# Mutations in a minibinder designed against RusA

The target was the crossover junction endodeoxyribonuclease RusA from Candidatus Nomurabacteria.

Target sequence, possibly a single domain: MKLVFDIEPVPASRPRVARWGVYYLKAYEQFRTDMRKLLLQVKRTMLAEPLKADISFFVRIPRSFSKKKRNEMDGTYCVSTMDLDNLEKAVYDSMNGHVYLDDKQIVEHTTRKKWVKDNPRIEITIKIV

Starting binder sequence: SDLEEFAKEMKEMADDGGLTDNIIAVVLKYIPEDEAEDYAPVVEILGKGNEDILQEVIDDPETSPKVRKVLKKKLKKLQQ

This is the structural model for those sequences.
């Protein structure tokens, strides 16, 4: 099963500064709402088997960067403050009770995050092990 | 102060590329009305290169008048 979600990646956890927690909670709630809408167009397969996940996170390069810098960054590996494991958790939690019963079924995974100038998105392949 | 530490983290994330459009919009939309002027440095950090997001929040009828005034002022400055 191959899925593409046209949504900016958002991590499941908040930063260290307390004031940040309020904003991250709101952003994460919006991400979950948007994912539910996107999942309406995905068959509710409710897989019960052990699963393998392959995920690519495509993170938008900040528009405040110069055109030259954004061109150099496009398609390269993303090093940012958004930890990969927190990005994974947000996606896995969103698919519970829809693609599969429970994300504990994910027994093997491969993930990466990359910069993109345009079209931030999440690409997911789910296979039965 | 708490707001100063928040602005410092925002600057670091802006420089490291950790700010998404979703997070930027949420911060700008939910600026506390009683702290609106104190957020001016945060608005400057977030608004650079994101004038479209600033305009969307300015146009949102739920944005408080005090917050809208701060956003408009910074948008005008960024457009000069």
């Amino acid at each position: 099963m191959k899925l593409v979600f046209d949504i900016e990646p958002v991590p499941a956890s908040r930063p260290r500064v307390a004031r940040w927690g309020v904003y991250y909670l709101k952003a994460y709630e919006q991400f979950r709402t948007d994912m539910r809408k996107l999942l309406l167009q995905v068959k509710r397969t409710m897989l019960a088997e052990p699963l393998k996940a392959d995920i690519s996170f495509f993170v938008r390069i900040p528009r405040s960067f110069s055109k030259k810098k954004r061109n150099e960054m496009d398609g390269t590996y993303c090093v940012s403050t958004m930890d990969l494991d927190n990005l994974e958790k947000a996606v896995y939690d969103s698919m519970n009770g829809h693609v599969y019963l429970d994300d504990k079924q994910i027994v093997e995974h491969t993930t990466r995050k990359k910069w993109v100038k345009d079209n931030p998105r999440i690409e997911i392949t789910i296979k039965i092990v | 102060s708490d707001l100063e530490e928040f602005a410092k983290e925002m600057k670091e994330m802006a420089d490291d590329g950790g700010l998404t459009d979703n997070i930027i919009a949420v911060v700008l939309k939910y600026i506390p009305e009683d702290e609106a002027e104190d957020y001016a440095p945060v608005v400057e950090i977030l608004g650079k290169g994101n004038e479209d997001i600033l305009q969307e929040v300015i146009d949102d009828p739920e944005t408080s008048p005090k917050v809208r005034k701060v956003l408009k002022k910074k948008l005008k400055k960024l457009q000069q």

All structures and binding outcomes described here were predicted computationally, and none came from an assay.

## Trial 1

Once the binder carried phenylalanine 6 to tryptophan, predicted affinity was far lower. In the first helix, Phe6 had nestled against target Arg19, Trp20 and Tyr23. The mutant could not be placed reliably, perhaps because the larger indole did not fit among them.

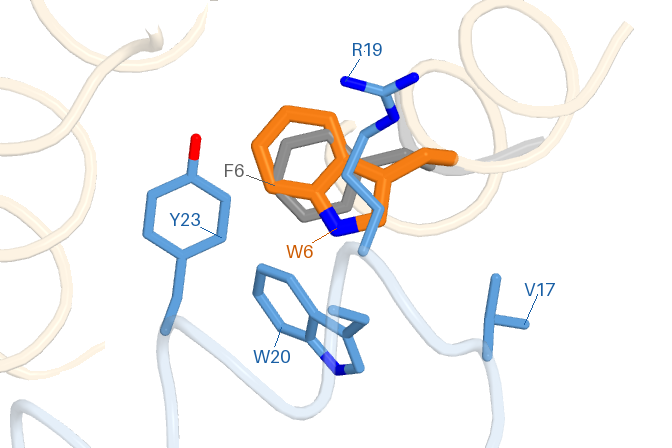
Phenylalanine 6 to tryptophan, with the old side chain in gray, the new in orange, and target Val17, Arg19, Trp20 and Tyr23 in blue. Only one of the repeated predictions is pictured each time, with dashes for its possible hydrogen bonds; the text goes by what most predictions agree on, which may be fewer bonds.

## Trial 2

With valine 26 to alanine and tyrosine 30 to histidine, both in the second helix, the modelled complex seemed more tightly bound. Ala26 only grazed target Tyr23, Lys26 and Ala27, against which valine had rested. His30 preserved the contacts with target Tyr23 and Lys26 and added a backbone hydrogen bond to Tyr23, a possible source of the gain. Both mutations were carried forward.

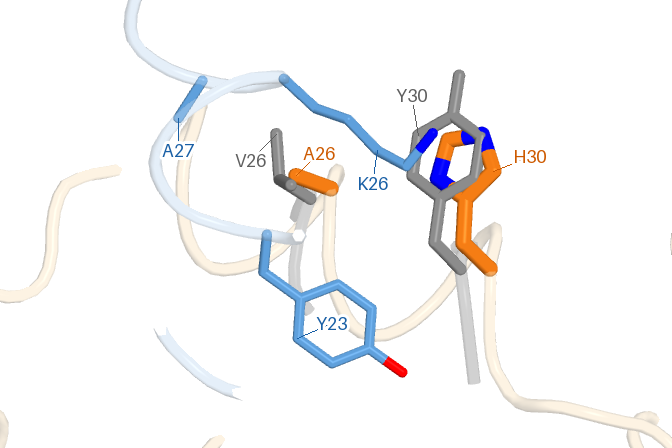
Valine 26 to alanine and tyrosine 30 to histidine, with target Tyr23, Lys26 and Ala27.

## Trial 3

Introduced into the best design so far, phenylalanine 6 to tyrosine and aspartate 16 to threonine produced a large loss in predicted binding. Tyr6 still met target Arg19, Trp20 and Tyr23, while Thr16, further along the first helix, left target Thr81 and merely brushed Phe65, Val79 and Trp115. Burying the tyrosine hydroxyl may have been costly, but neither mutation was tested alone.

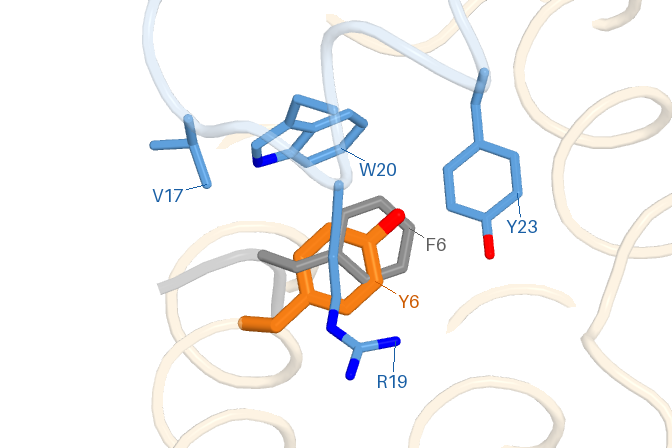
Phenylalanine 6 to tyrosine, with target Val17, Arg19, Trp20 and Tyr23.

## Trial 4

The next mutation, glutamate 35 to valine, worsened computed binding greatly. From a binder loop, Glu35 had formed a salt bridge with target Arg19. Valine cannot pair with that charge, which may explain why no dependable bound arrangement emerged.

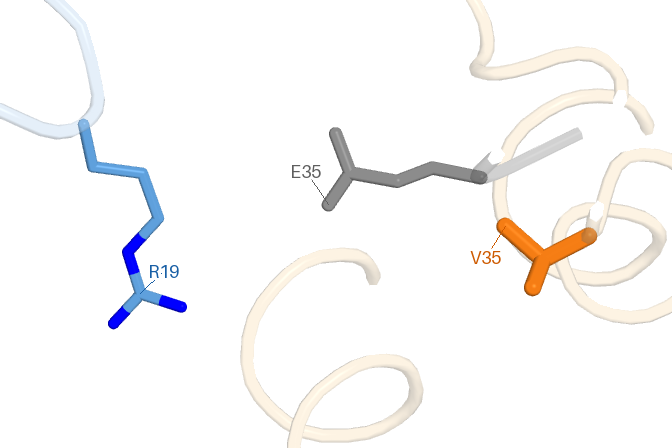
Glutamate 35 to valine, with target Arg19.

## Trial 5

With threonine 20 to isoleucine and isoleucine 23 to leucine, predicted binding went down. Binder loop residue 20 extended its reach from target Glu8 to include Val10 and Met82. In the second helix, Leu23 kept target Trp20 and exchanged Ala27 for Tyr23 and Tyr24. Losses elsewhere, including contacts from binder Leu3 and Glu5 to target Arg19 and Val17 respectively, may have outweighed these additions.

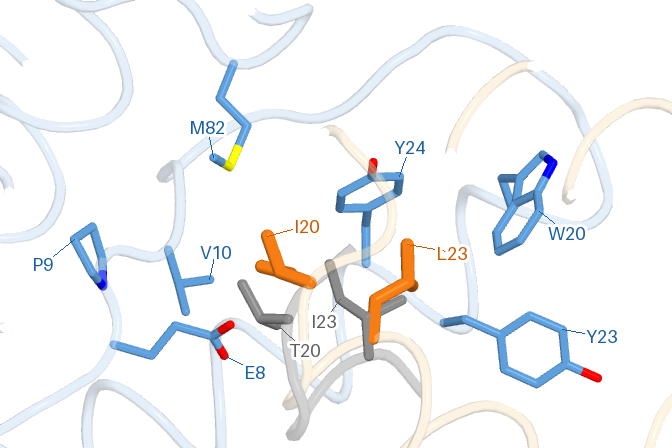
Threonine 20 to isoleucine and isoleucine 23 to leucine, with target residues including Glu8, Val10, Trp20, Tyr23, Tyr24 and Met82.

## Trial 6

Once threonine 20 to serine and valine 27 to proline were in the sequence, expected affinity was far lower. Thr20 had touched target Glu8, and Val27 target Tyr23, but the mutant's position was uncertain. Proline lacks the amide hydrogen needed for helical hydrogen bonding and may have distorted the second helix, although serine could also have contributed.

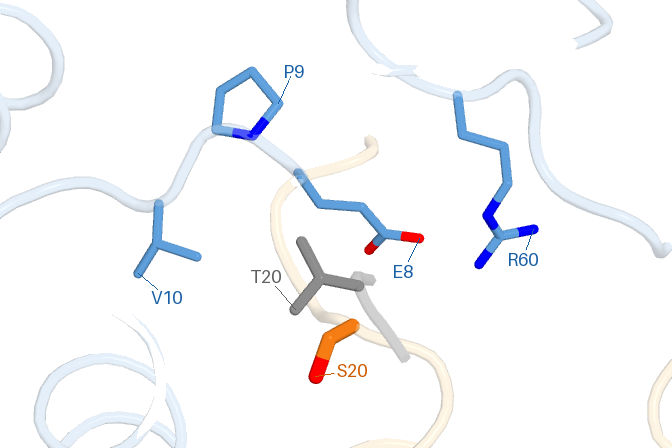
Threonine 20 to serine, with target Glu8, Pro9, Val10 and Arg60.

## Trial 7

With aspartate 16 to serine and isoleucine 31 to leucine, the modelled complex seemed more loosely bound. Ser16 only skimmed target Thr81, where aspartate had rested, and loop residue 31 remained at the fringe of target Tyr23. The first helix gained contacts with target Tyr24 but lost others with Val17 and Arg19, suggesting an unfavorable shift.

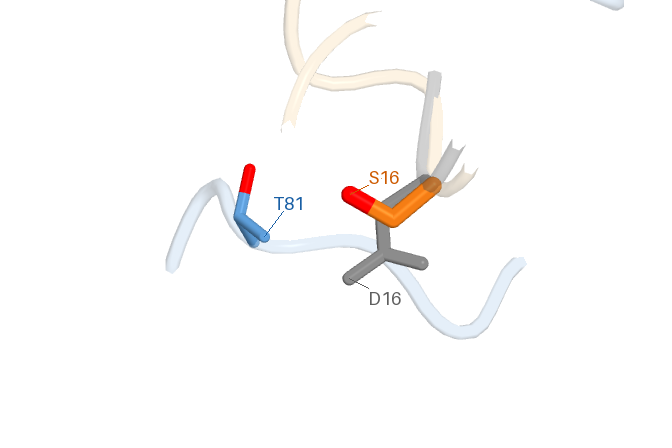
Aspartate 16 to serine, with target Thr81.

## Trial 8

Introduced together, methionine 13 to aspartate and glutamate 35 to tyrosine produced a large loss in computed binding. Met13, in the first helix, had lain against target Trp20, and Glu35 had paired with target Arg19. No convincing complex was obtained. A charge beside the indole, removal of the salt bridge, or both could have been responsible.

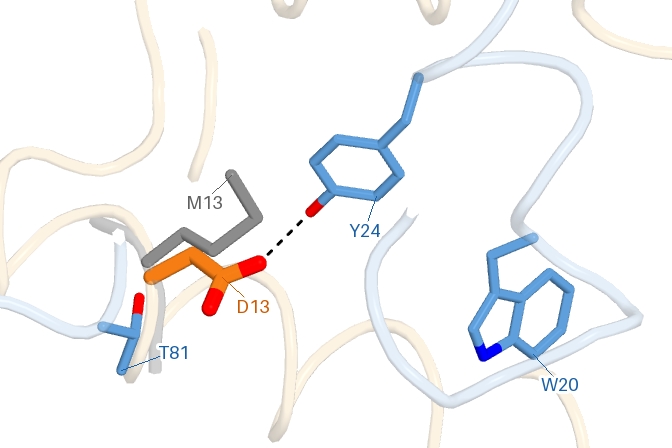
Methionine 13 to aspartate, with target Trp20, Tyr24 and Thr81.

## Trial 9

The next pair, glutamate 9 to valine and lysine 48 to arginine, improved predicted binding. Residue 9, in the first helix, still touched target Trp20, and loop residue 48 still touched target Ser64, so the contacts did not explain the gain. Nonpolar valine may have suited the indole better, but its effect was not isolated. Both mutations were carried forward.

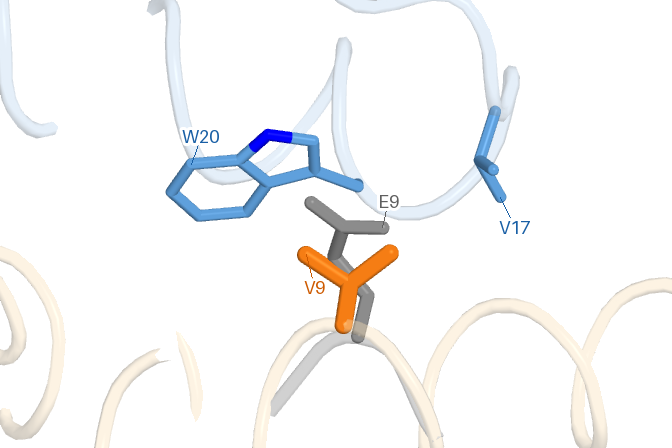
Glutamate 9 to valine, with target Val17 and Trp20.

## Trial 10

With leucine 3 to alanine and leucine 19 to threonine, predicted binding went down sharply. Leu3, in the first helix, had leaned on target Arg19, and loop residue Leu19 had made a backbone hydrogen bond to target Arg60. The mutant had no well-defined placement, possibly because smaller side chains weakened the interface or the binder's own fold.

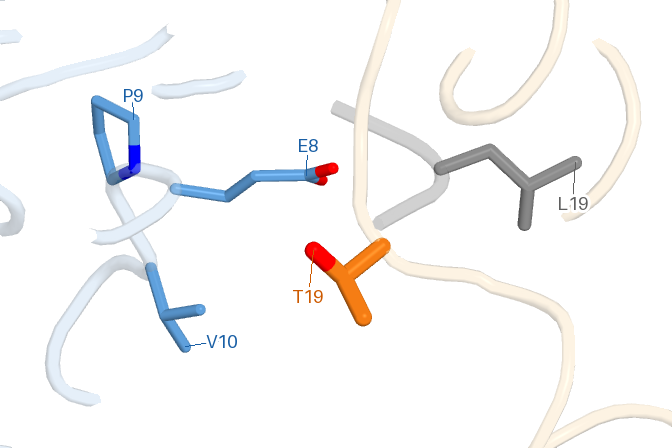
Leucine 19 to threonine, with target Glu8, Pro9 and Val10.

## Trial 11

Once aspartate 16 to serine was introduced alone, predicted affinity was about the same, and the mutation was not kept. Contact with target Thr81 again became marginal, while binder Asp21 gained contact with target Glu8. This suggested that the loss in trial 7 involved Leu31, although the background sequence had since changed.

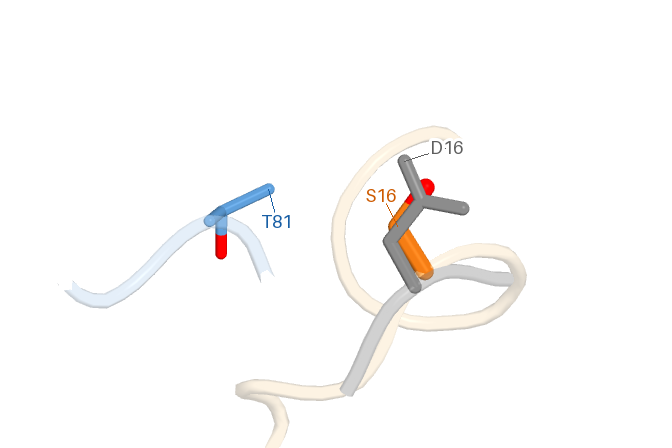
Aspartate 16 to serine, with target Thr81.

## Trial 12

With valine 42 to isoleucine, the modelled complex seemed about as tightly bound. Neither side chain at this third-helix position made lasting contact with the target, so the extra carbon probably mattered little. Valine was retained.

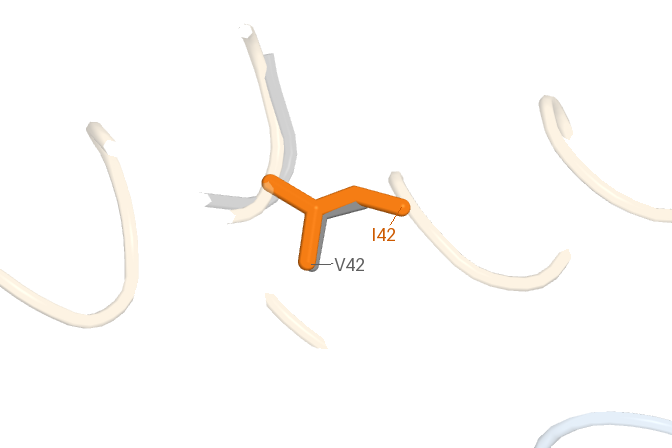
Valine 42 to isoleucine, with no target residue near enough to be drawn.

## Trial 13

Introduced into the best design so far, glutamate 5 to tyrosine produced a loss in predicted binding. Both side chains reached target Val17 from the first helix, and binder Asp21 gained contact with target Glu8. The contacts offered no explanation for the decline.

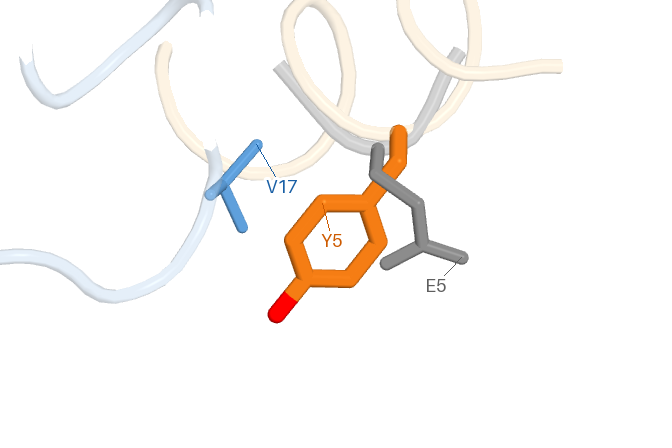
Glutamate 5 to tyrosine, with target Val17.

## Trial 14

Threonine 20 to isoleucine, now considered alone, worsened computed binding greatly. Ile20 again kept target Glu8 and added Val10 and Met82, but the backbone hydrogen bond between binder Leu19 and target Arg60 disappeared. The bulkier, nonpolar side chain may have displaced the loop at a cost that its extra contacts did not repay.

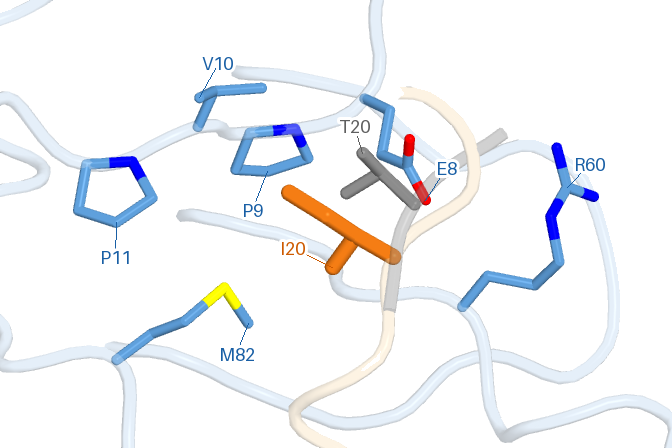
Threonine 20 to isoleucine, with target residues including Glu8, Val10, Arg60 and Met82.

## Trial 15

With alanine 26 to valine, predicted binding went up. The restored valine again fitted against target Tyr23, Lys26 and Ala27, probably filling space that alanine had left. Binder Asn22 gained a hydrogen bond to the backbone of target Ala27, and binder His30 settled against target Tyr23. The reversion was kept, and it implied that His30 had driven the gain in trial 2.

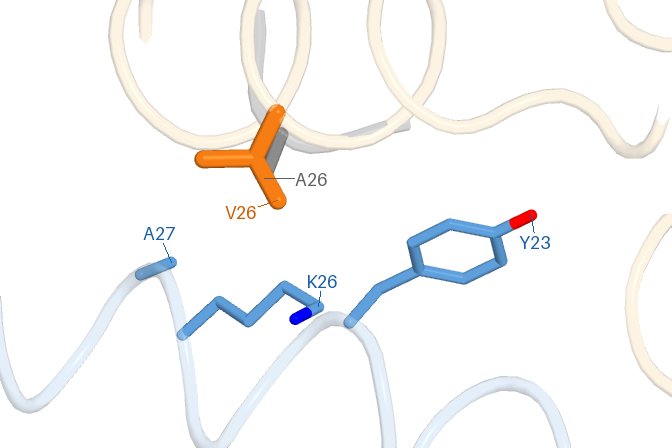
Alanine 26 to valine, with target Tyr23, Lys26 and Ala27.

## Trial 16

Once methionine 10 to valine was in the sequence, expected affinity was far lower. Met10 had reached target Trp20 from the first helix, whereas the mutant could not be positioned with confidence. Short, branched valine may have failed to reach the indole or destabilized the helix.

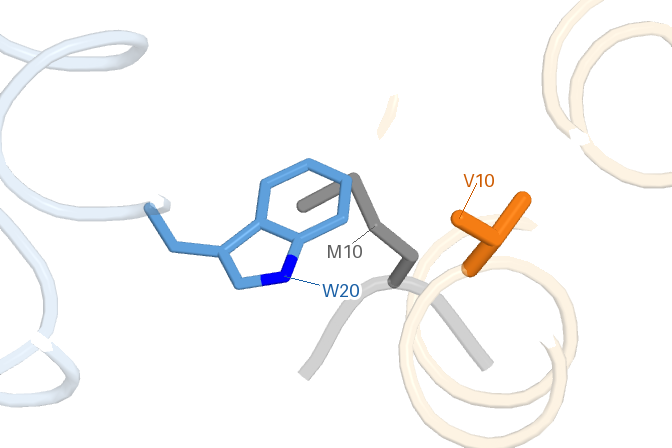
Methionine 10 to valine, with target Trp20.

## Final design

The best design came from trial 15. It carried glutamate 9 to valine, tyrosine 30 to histidine and lysine 48 to arginine. It was predicted to bind far better than the starting design, with a confidently modelled interface.

Final binder sequence: SDLEEFAKVMKEMADDGGLTDNIIAVVLKHIPEDEAEDYAPVVEILGRGNEDILQEVIDDPETSPKVRKVLKKKLKKLQQ

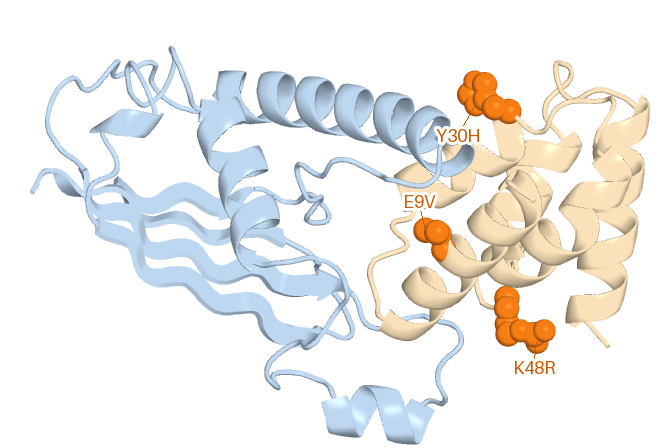
The final complex, with the target in pale blue, the binder in pale orange and side chains that differ from the start as orange spheres.

## What the predictions favored

The predictions favored a closely fitted nonpolar surface around target Trp20 and Tyr23. Binder Phe6, Val9, Met10, Met13 and Ile23 met the tryptophan, while binder Phe6, Val26 and Val27 met the tyrosine. Valine was preferred to alanine at position 26, and apparently histidine to tyrosine at position 30.

Around this patch, the favored design offered acidic and hydrogen-bonding groups to the target's arginines. Binder Asp2, Glu35 and Tyr39 engaged target Arg19, binder Asp21 paired with target Arg60 and Arg63, and binder Asn50 also bonded to Arg63.

Single mutations argued against tryptophan at binder position 6, valine at 10 or 35, isoleucine at 20 and tyrosine at 5, whereas serine at 16 and isoleucine at 42 were tolerated. Aspartate at 13 and proline at 27 also appeared risky, though each was tested only in a pair. Overall, the predictions favored preserving side-chain fit and charge pairing over simply adding contacts.